Student: How does a binder grip a helical surface where exposed hydrophobic side chains lie beside clusters of acids and arginines? The target is a SAM-dependent methyltransferase from Weissella, and the design is a 94-residue minibinder.

Target: MNQEELIRFGTGRQLAEIDYLSELLSYQSLFKEIHSVSALIHQVQQVIQAINSGYLPDQLPQLAVTDVMIADVQQNVLNKFPNQPNKGNVLWGQMVESLENIDFLVRHLRDALIEYFSMYGFVSTPFVQDLSYYTAGYPVLELMAGHGYLSAGLRACQPKQTIIATDNKSWRHQPEVTLCQPVTKVKKMSALSALANYGDSVAVILMSWAPDTSEDDWEVLQAIRTQYRNKKFLVIGEENGATNSKAFWSEAKLKPLLNTHHQSFDLINEQVFEVE

Starting binder: RRRYRRRSYFRRKRRRRKRNISLPWLQPGEDNTYTIVQNTFTSVAETDDEPDTSTTVVTTYIFPNITEEEAKAILAAMEAEAAANAETEVEIED

Here is the predicted structure of the unmutated complex.
């Protein structure tokens, strides 16, 4: 997708310098003739540039240096130096060292997105369009919204839809948080207070990337089961992984929502669940 | 040159990754002799969170009394074996 096709969530951070991206782009000239590697670099560049400019990025495939890319590099070296192993091995050595560095960078894109943009769950334009369609214009309550990328996207898709974003904002006091303000309006509220105030007035309750360091998510599930059982409850996270408490995953009844543009791009197998 | 310093922001499963990449060169010699020079690059990440360690070994194989077709078959077999063993990842016990 080009930028005109992406959802605009706001202005973005407009960072003049992003060390992660500068290092990744430093390999671009070496792989100029190797389209498979160049395309991988460009794909990551486009994601970072979109978010920095205030746009939700396009979806991502699994990010890694693949066997096909390695074969393309092998063929490039052999074509340049067909009977000159000494010169070929010098170029080959430079290219494989660079591929290992690229592989490390792309496998850790999520850490960079958190560092520069406070985006933990990957929020893409196609995914938000799917989620907007799922909610069908009904009122939505987002719990633990973080810096608000998901709600910002939903508001941009359907400006007349009621989207209530809430977070207790405990992340404001954590040293890793570099983005001081949410990208959209997020009410300072605990998840249980948000349910008490808005649970009756919404049709869909969203909880994306709930922390694994507390049982607030389990308390939310219990409250929904007791008082809001007729509401749709969507959870985005990695089952028994990077998100949510052990209690939540042990007690939740999960139904994966399989027809979304929300495939994993890294080792974090985050999914969208309808939860009971 | 700018170097990105990665920080870990969430728990993830740890993986040991080994990558073994070979680049063979075929050089014809005299009197039905063929030389294969194989560059083998081995890279090991003991965990996903650490930089790789790597080595390069260059091995020269000399094959007397073979035809060009036999030499190309040997090269093709070496390339196929290299592709089959190019990468392994093993989840590390938490």
């Amino acid at each position: 997708m080009n930028q005109e096709e992406l959802i605009r969530f706001g202005t973005g951070r407009q960072l003049a310098e992003i060390d992660y991206l500068s290092e990744l782009l430093s390999y671009q000239s070496l792989f100029k003739e190797i389209h498979s590697v160049s395309a991988l670099i460009h794909q990551v560049q486009q994601v970072i540039q979109a978010i920095n400019s205030g746009y939700l990025p396009d979806q991502l495939p699994q990010l890694a240096v693949t066997d096909v890319m390695i074969a393309d590099v092998q063929q490039n070296v052999l074509n340049k130096f067909p009977n000159q192993p000494n010169k070929g091995n010098v170029l080959w050595g430079q290219m494989v060292e660079s591929l290992e560095n690229i592989d490390f960078l792309v496998r850790h894109l999520r850490d960079a997105l958190i560092e520069y943009f406070s985006m933990y769950g990957f929020v893409s334009t196609p995914f938000v369009q799917d989620l907007s369609y799922y909610t069908a214009g009904y009122p939505v309550l987002e719990l633990m919204a973080g810096h608000g990328y998901l709600s910002a996207g939903l508001r941009a898709c359907q400006p007349k839809q009621t989207i209530i974003a809430t977070d207790n904002k405990s992340w404001r006091h954590q040293p890793e948080v570099t983005l001081c303000q949410p990208v959209t309006k997020v009410k300072k509220m605990s998840a249980l207070s948000a349910l008490a105030n808005y649970g009756d007035s919404v049709a869909v309750i969203l909880m994306s990337w709930a922390p694994d360091t507390s049982e607030d998510d389990w308390e939310v599930l219990q409250a929904i089961r007791t008082q809001y059982r007729n509401k749709k409850f969507l959870v985005i996270g990695e089952e028994n992984g990077a998100t949510n408490s052990k209690a939540f995953w042990s007690e939740a009844k999960l139904k994966p929502l399989l027809n979304t543009h929300h495939q994993s791009f890294d080792l974090i197998n985050e999914q969208v669940f309808e939860v009971e | 040159r700018r170097r990105y310093r990665r920080r870990s922001y969430f728990r993830r499963k740890r993986r040991r990754r080994k990558r073994n990449i070979s680049l063979p060169w075929l050089q014809p010699g005299e009197d039905n002799t063929y030389t294969i020079v194989q560059n083998t690059f081995t890279s090991v990440a003991e965990t996903d969170d650490e930089p790789d360690t790597s080595t390069t070994v260059v091995t020269t194989y000399i094959f007397p009394n073979i035809t060009e077709e036999e030499a190309k078959a040997i090269l093709a077999a070496m390339e196929a074996e290299a592709a089959a063993n190019a990468e392994t990842e093993v989840e590390i016990e938490d």

Tutor: It has to cover nonpolar surface without stranding charges away from water or a partner. The structures here are computed, and every change in binding is a prediction rather than a measurement. Each variant mutates the parent sequence, meaning the best binder so far, and replaces it only by improving on it.

Student: Would p.Phe10Glu disrupt binding to the target?

Tutor: Yes, predicted binding is severely disrupted. In the parent sequence, this loop phenylalanine rests against the target's Arg110, Ile114 and Ile268. The variant has no reliable bound arrangement, perhaps because a carboxylate is unwelcome beside nonpolar side chains and the target's Asp111.

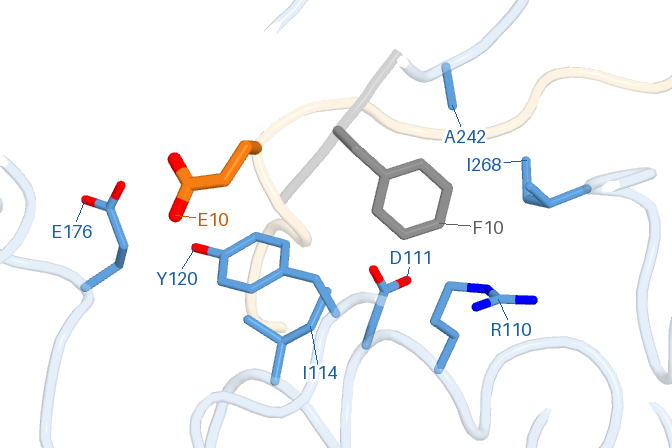
The p.Phe10Glu variant is overlaid on the parent's pose, with the old side chain gray, the new one orange, and target residues including Arg110, Ile114 and Ile268 blue. Each close-up shows one of several predicted models, with close polar atoms joined by dashes; the text counts only contacts that most of the models share.

Student: Is binding gained or reduced with p.Arg17Ala plus p.Glu87Asp?

Tutor: Greatly reduced, by prediction. The binder's Arg17, on strand 1, forms salt bridges with target Glu100 and Asp103, while its Glu87, on strand 4, pairs with target Arg107. The variant cannot be placed with confidence. Removing one charge and shortening the other's reach may unravel that network, but the effects cannot be separated.

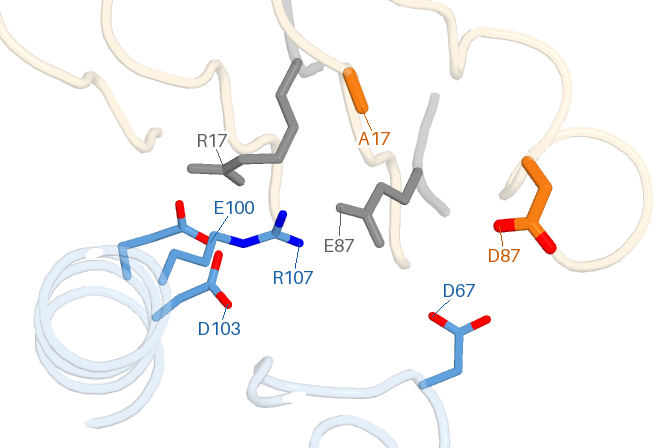
Mutations p.Arg17Ala and p.Glu87Asp are overlaid on the parent's pose near target Asp67, Glu100, Asp103 and Arg107.

Student: Does p.Arg19Phe with p.Ser43Tyr undermine what the parent sequence already does well?

Tutor: Yes, it undermines modelled binding. On strand 1, Phe19 keeps contact with target Ile70 but gives up arginine's salt bridges to target Glu100 and Asp103 and its hydrogen bond to the Val65 backbone. On strand 2, Tyr43 reaches beyond serine's partner, target Glu100, to hydrogen-bond with Asp103 and Arg107 too. Those additions apparently fail to repay the lost charge pairs.

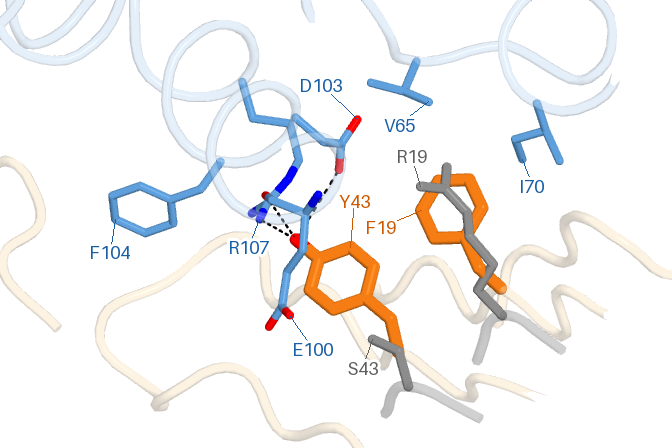
Mutations p.Arg19Phe and p.Ser43Tyr appear with target Ile70, Glu100, Asp103 and Arg107.

Student: What would you expect p.Trp25Tyr and p.Leu26Asn to do to binding strength, if anything?

Tutor: Probably weaken it greatly, as no dependable complex is predicted. Trp25, on strand 1, lies among the target's Val77, Leu78, Phe81, Pro85 and Gly88 and hydrogen-bonds to its Asn89. Binder Leu26 only grazes target Asn83, so the smaller ring at position 25 is the likelier cause, though it is not isolated.

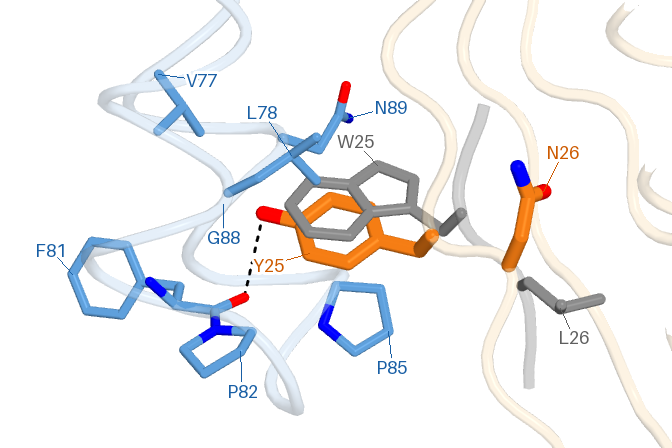
Mutations p.Trp25Tyr and p.Leu26Asn appear with target Val77, Leu78, Phe81, Pro85 and Asn89.

Student: Does p.Gln27Leu leave affinity intact?

Tutor: Predicted affinity actually increases. Glutamine at this strand 1 position touches target Pro85, and leucine keeps that contact while adding target Asn83. A nonpolar side chain plausibly suits the proline ring better and costs less to remove from water. This variant becomes the parent sequence.

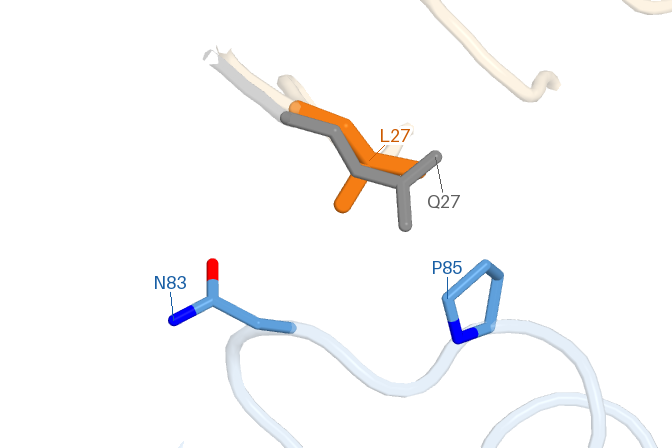
Mutation p.Gln27Leu is shown beside target Asn83 and Pro85.

Student: Would p.Trp25Thr together with p.Glu50Trp disrupt binding?

Tutor: Yes, heavily, with no credible bound position predicted. Threonine is too small to span the target surface that Trp25 covers, including Val77, Leu78 and Pro85. The binder's loop residue Glu50 merely brushes target Phe104. Added bulk there could also hurt, but suspicion again falls on losing Trp25.

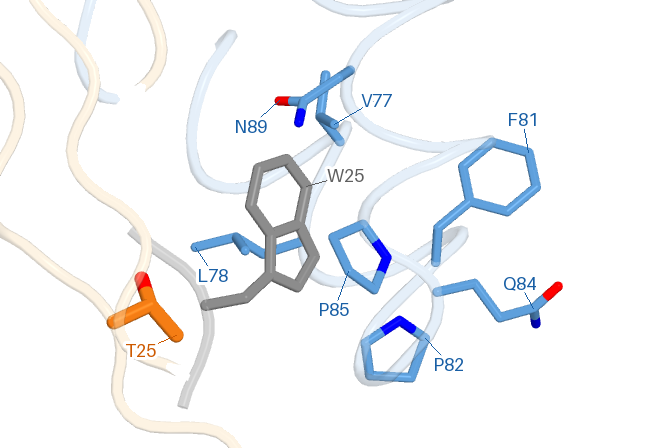
Mutation p.Trp25Thr is overlaid on the parent's pose among target Val77, Leu78, Phe81 and Pro85.

Student: Is binding gained or reduced with p.Arg17Tyr and p.Arg19Ala?

Tutor: Reduced, in the prediction. Both binder arginines pair with target Asp103, and Arg19 also with target Glu100, whereas neither replacement holds a lasting contact. Attraction to those acids seems worth more than any relief from repulsion by the target's nearby Arg107.

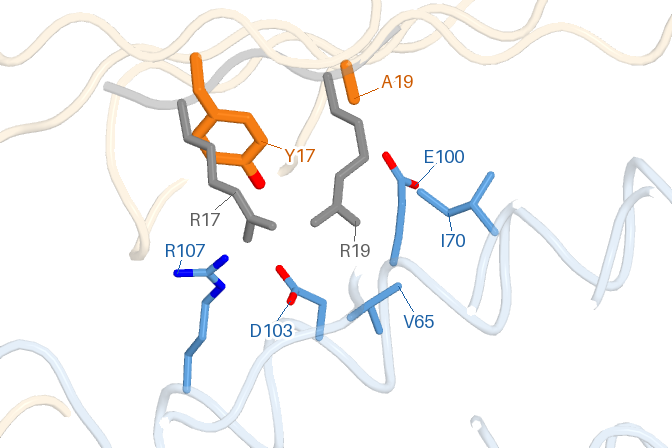
Mutations p.Arg17Tyr and p.Arg19Ala appear with target Glu100, Asp103 and Arg107.

Student: Does p.Leu23Gln undermine what the parent sequence does well?

Tutor: Yes, predicted binding suffers badly. Leu23, on strand 1, nestles against the target's Gln74, Val77, Leu78 and Trp92, and the variant finds no convincing fit. Glutamine is similar in size, so the likely problem is burying a polar amide in a mostly hydrophobic patch.

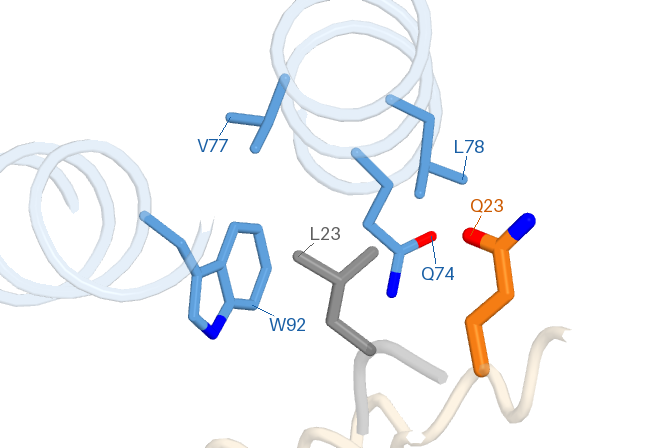
Mutation p.Leu23Gln is overlaid on the parent's pose against target Gln74, Val77, Leu78 and Trp92.

Student: What should p.Phe10Arg do to the strength of binding, if anything?

Tutor: Probably nothing, as predicted binding is about the same. Arginine gives up the ring's contacts with target Arg110, Ile114, Trp209 and Ile268 and just skims Ala242. However, binder Tyr9 picks up target Arg110 and Ile268, which may compensate. This suggests that glutamate's trouble here comes more from negative charge than from the missing ring. The parent sequence keeps Phe10.

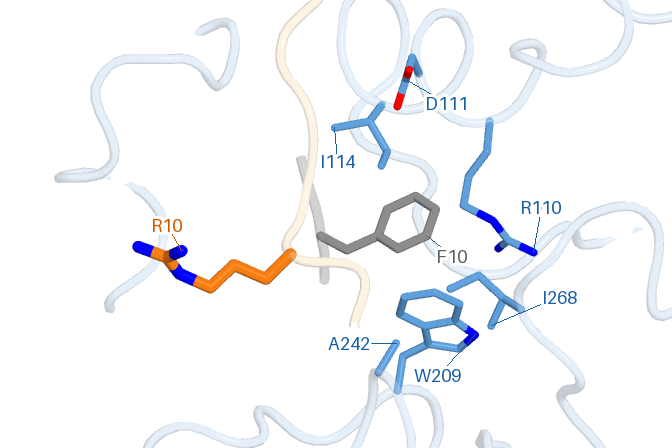
Mutation p.Phe10Arg is shown with target Arg110, Ile114, Trp209, Ala242 and Ile268.

Student: Do p.Tyr9Lys and p.Arg19Met leave affinity intact?

Tutor: No, computed affinity drops. The binder's loop residue Tyr9 lies against target Asp111, Ile114, Glu115 and Glu176, while lysine finds no stable partner. Binder Met19 touches target Glu100 but cannot form arginine's salt bridges, and the binder shifts on the target. Either mutation could be responsible.

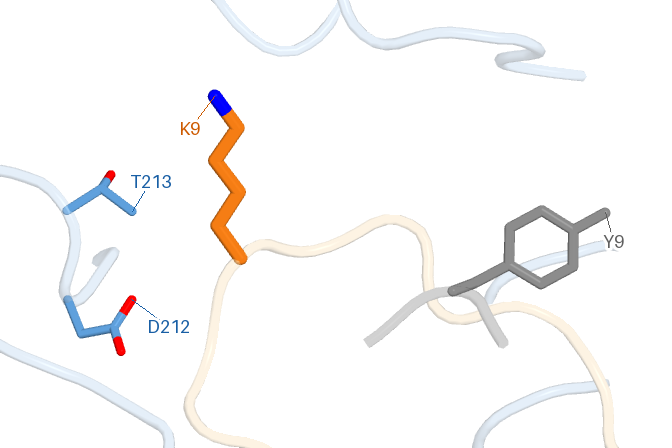
Mutation p.Tyr9Lys is shown near target Asp212 and Thr213, with the parent binder overlaid on the variant's pose.

Student: Would p.Arg6Phe with p.Phe41Ile disrupt binding?

Tutor: No, the pair enhances predicted binding. In the binder's loop, Phe6 keeps contact with target Phe104, His108 and Asp111, though the salt bridge to Asp111 goes. On strand 2, position 41 retains target Val96 and trades Glu100 for Trp92. Both plausibly match nonpolar side chains to better neighbours, but neither can be credited alone. Both enter the parent sequence.

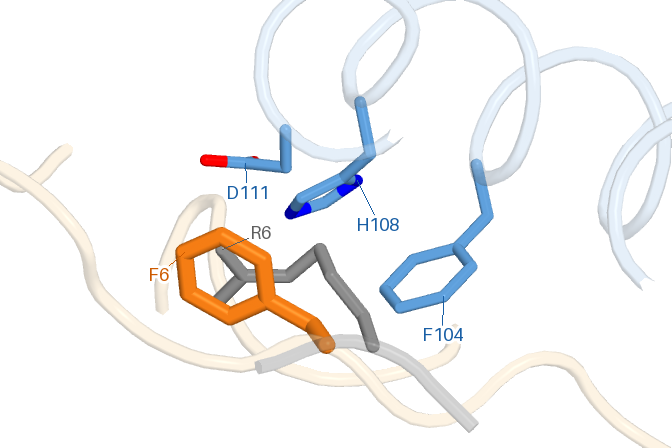
Mutation p.Arg6Phe is shown beside target Phe104, His108 and Asp111.

Student: Is binding gained or reduced with p.Tyr4Glu and p.Leu23Tyr?

Tutor: Sharply reduced, with no trustworthy complex predicted. The binder's loop residue Tyr4 contacts target Tyr20, Leu105 and Tyr116 and hydrogen-bonds to Glu115, which glutamate could repel. Tyrosine at binder position 23 may be too bulky or polar for leucine's place by target Val77, Leu78 and Trp92. The blame cannot be divided.

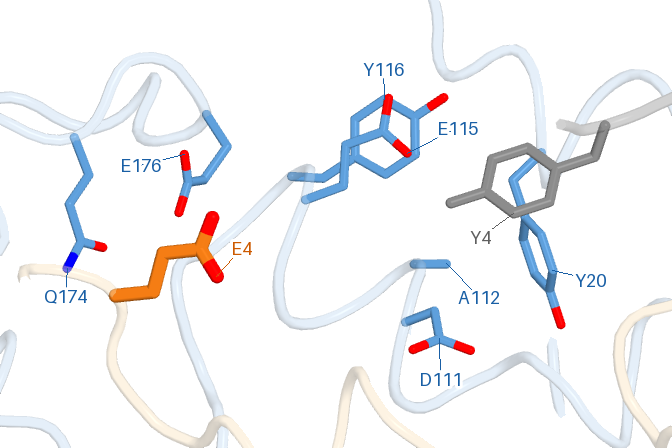
Mutation p.Tyr4Glu is overlaid on the parent's pose near target Tyr20, Glu115 and Tyr116.

Student: Does p.Tyr4Arg undermine what the parent sequence does well?

Tutor: No, it keeps pace in the prediction. Tyrosine's packing and its backbone hydrogen bond with target Glu23 give way to a salt bridge with target Glu115. That looks like an even exchange, and Tyr4 stays in the parent sequence.

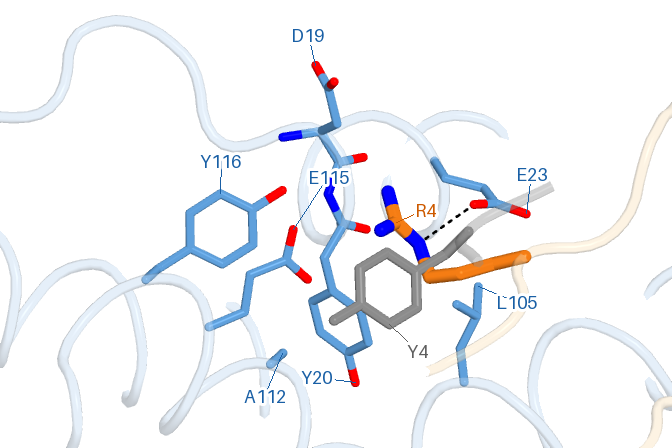
Mutation p.Tyr4Arg appears with target Tyr20, Glu23, Leu105, Glu115 and Tyr116.

Student: What effect on binding strength would you expect from p.Tyr9Phe?

Tutor: Probably none, going by the prediction. Phenylalanine still lies against target Asp111, Ile114 and Glu115, losing Glu176 but making a backbone hydrogen bond with Asp111. The hydroxyl appears dispensable, though its removal is not carried forward.

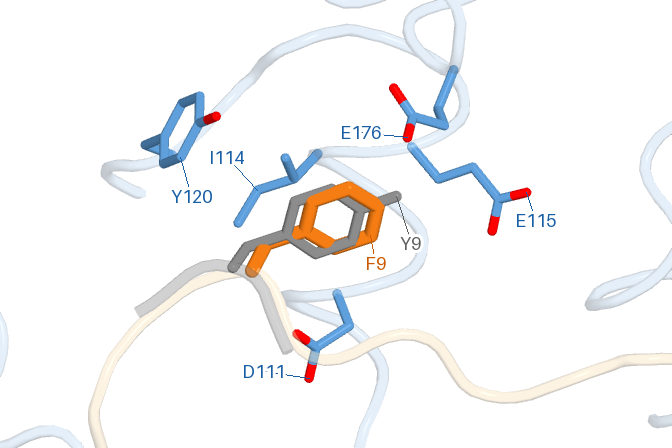
Mutation p.Tyr9Phe is shown with target Asp111, Ile114, Glu115 and Glu176.

Student: Does p.Ile21Phe leave affinity intact?

Tutor: Modelled affinity actually rises. Isoleucine on strand 1 touches target Ile70 and Trp92, and phenylalanine keeps both while extending to Val96. The larger ring probably covers this hydrophobic surface more fully. Phe21 joins the parent sequence.

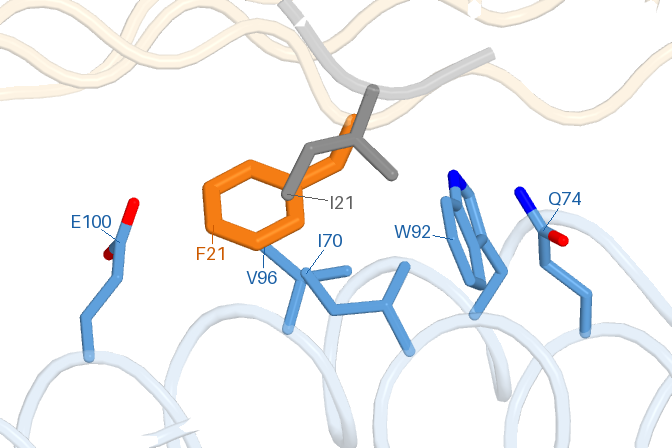
Mutation p.Ile21Phe is shown against target Ile70, Trp92 and Val96.

Student: Would p.Tyr9Phe combined with p.Asp52Pro disrupt binding?

Tutor: No, predicted binding looks undisturbed. Binder Phe9 reproduces tyrosine's contacts. The binder's loop residue Asp52 pairs with target Arg107 but sits near the like-charged Glu100, whereas proline simply rests against Glu100. Losing an attraction and a repulsion together may cancel out. Neither mutation is kept.

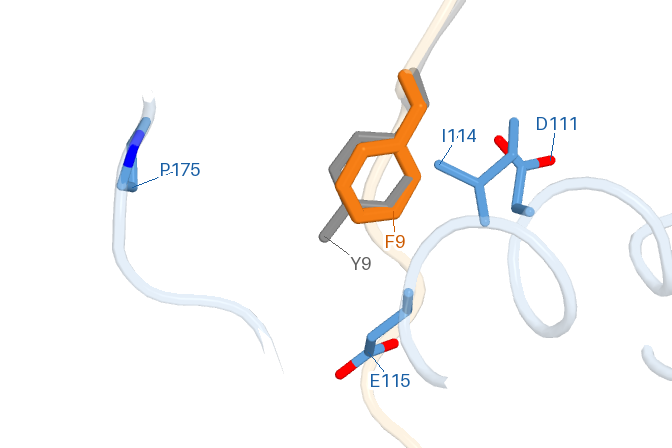
Mutation p.Tyr9Phe appears with target Asp111, Ile114, Glu115 and Pro175.

Student: Is binding gained or reduced with p.Tyr9Ser and p.Phe10Tyr?

Tutor: Neither; it is predicted to be about unchanged. Binder Ser9 gives up the ring's packing but hydrogen-bonds to target Tyr120. Binder Tyr10 keeps most of phenylalanine's contacts, reaches target Ala242 and hydrogen-bonds to Asp111, possibly offsetting that loss. The parent sequence stands.

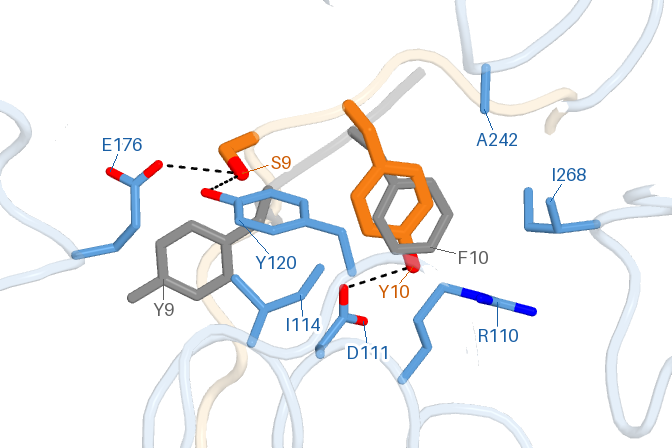
Mutations p.Tyr9Ser and p.Phe10Tyr appear with target Arg110, Asp111, Ile114, Tyr120 and Ala242.

Student: Which design is best overall?

Tutor: The one carrying p.Arg6Phe, p.Ile21Phe, p.Gln27Leu and p.Phe41Ile. Its predicted binding is far better than the starting binder's, and its interface is modelled with confidence.

Final binder: RRRYRFRSYFRRKRRRRKRNFSLPWLLPGEDNTYTIVQNTITSVAETDDEPDTSTTVVTTYIFPNITEEEAKAILAAMEAEAAANAETEVEIED

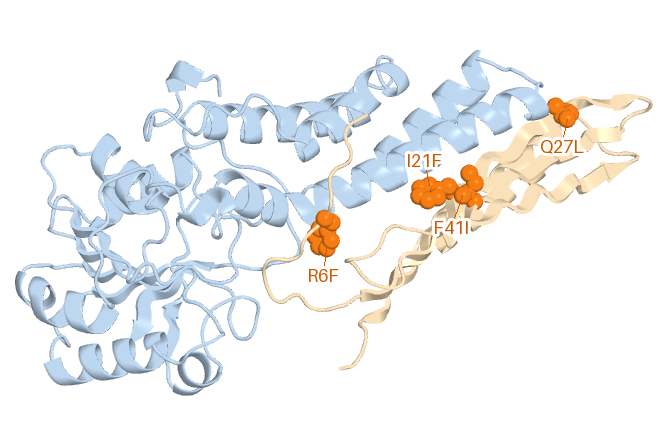
The whole final complex shows the target in pale blue and the binder in pale orange, with side chains that differ from the start as orange spheres.

Student: What does this target want from a binder?

Tutor: The predictions favor a hydrophobic face along strand 1, with Phe21, Leu23, Trp25 and Leu27 covering the target's Ile70, Val77, Leu78, Pro85, Trp92 and Val96. Single mutations support the binder choices at 21, 23 and 27, while the case for tryptophan at 25 rests on paired changes. The binder's Ile41 and Phe6 are favored together.

Beside that face, the predictions favor arginines at binder positions 17 and 19, near target Asp103. Every variant replacing either fares worse, although each contains two mutations. The binder's loop is more forgiving: position 4 accepts tyrosine or arginine, 9 accepts tyrosine or phenylalanine, and 10 accepts phenylalanine or arginine, or tyrosine alongside Ser9.

They disfavor glutamate at binder position 10 and glutamine at 23. With less certainty, they also argue against glutamate at 4, lysine at 9, tyrosine at 23 and a smaller side chain at 25.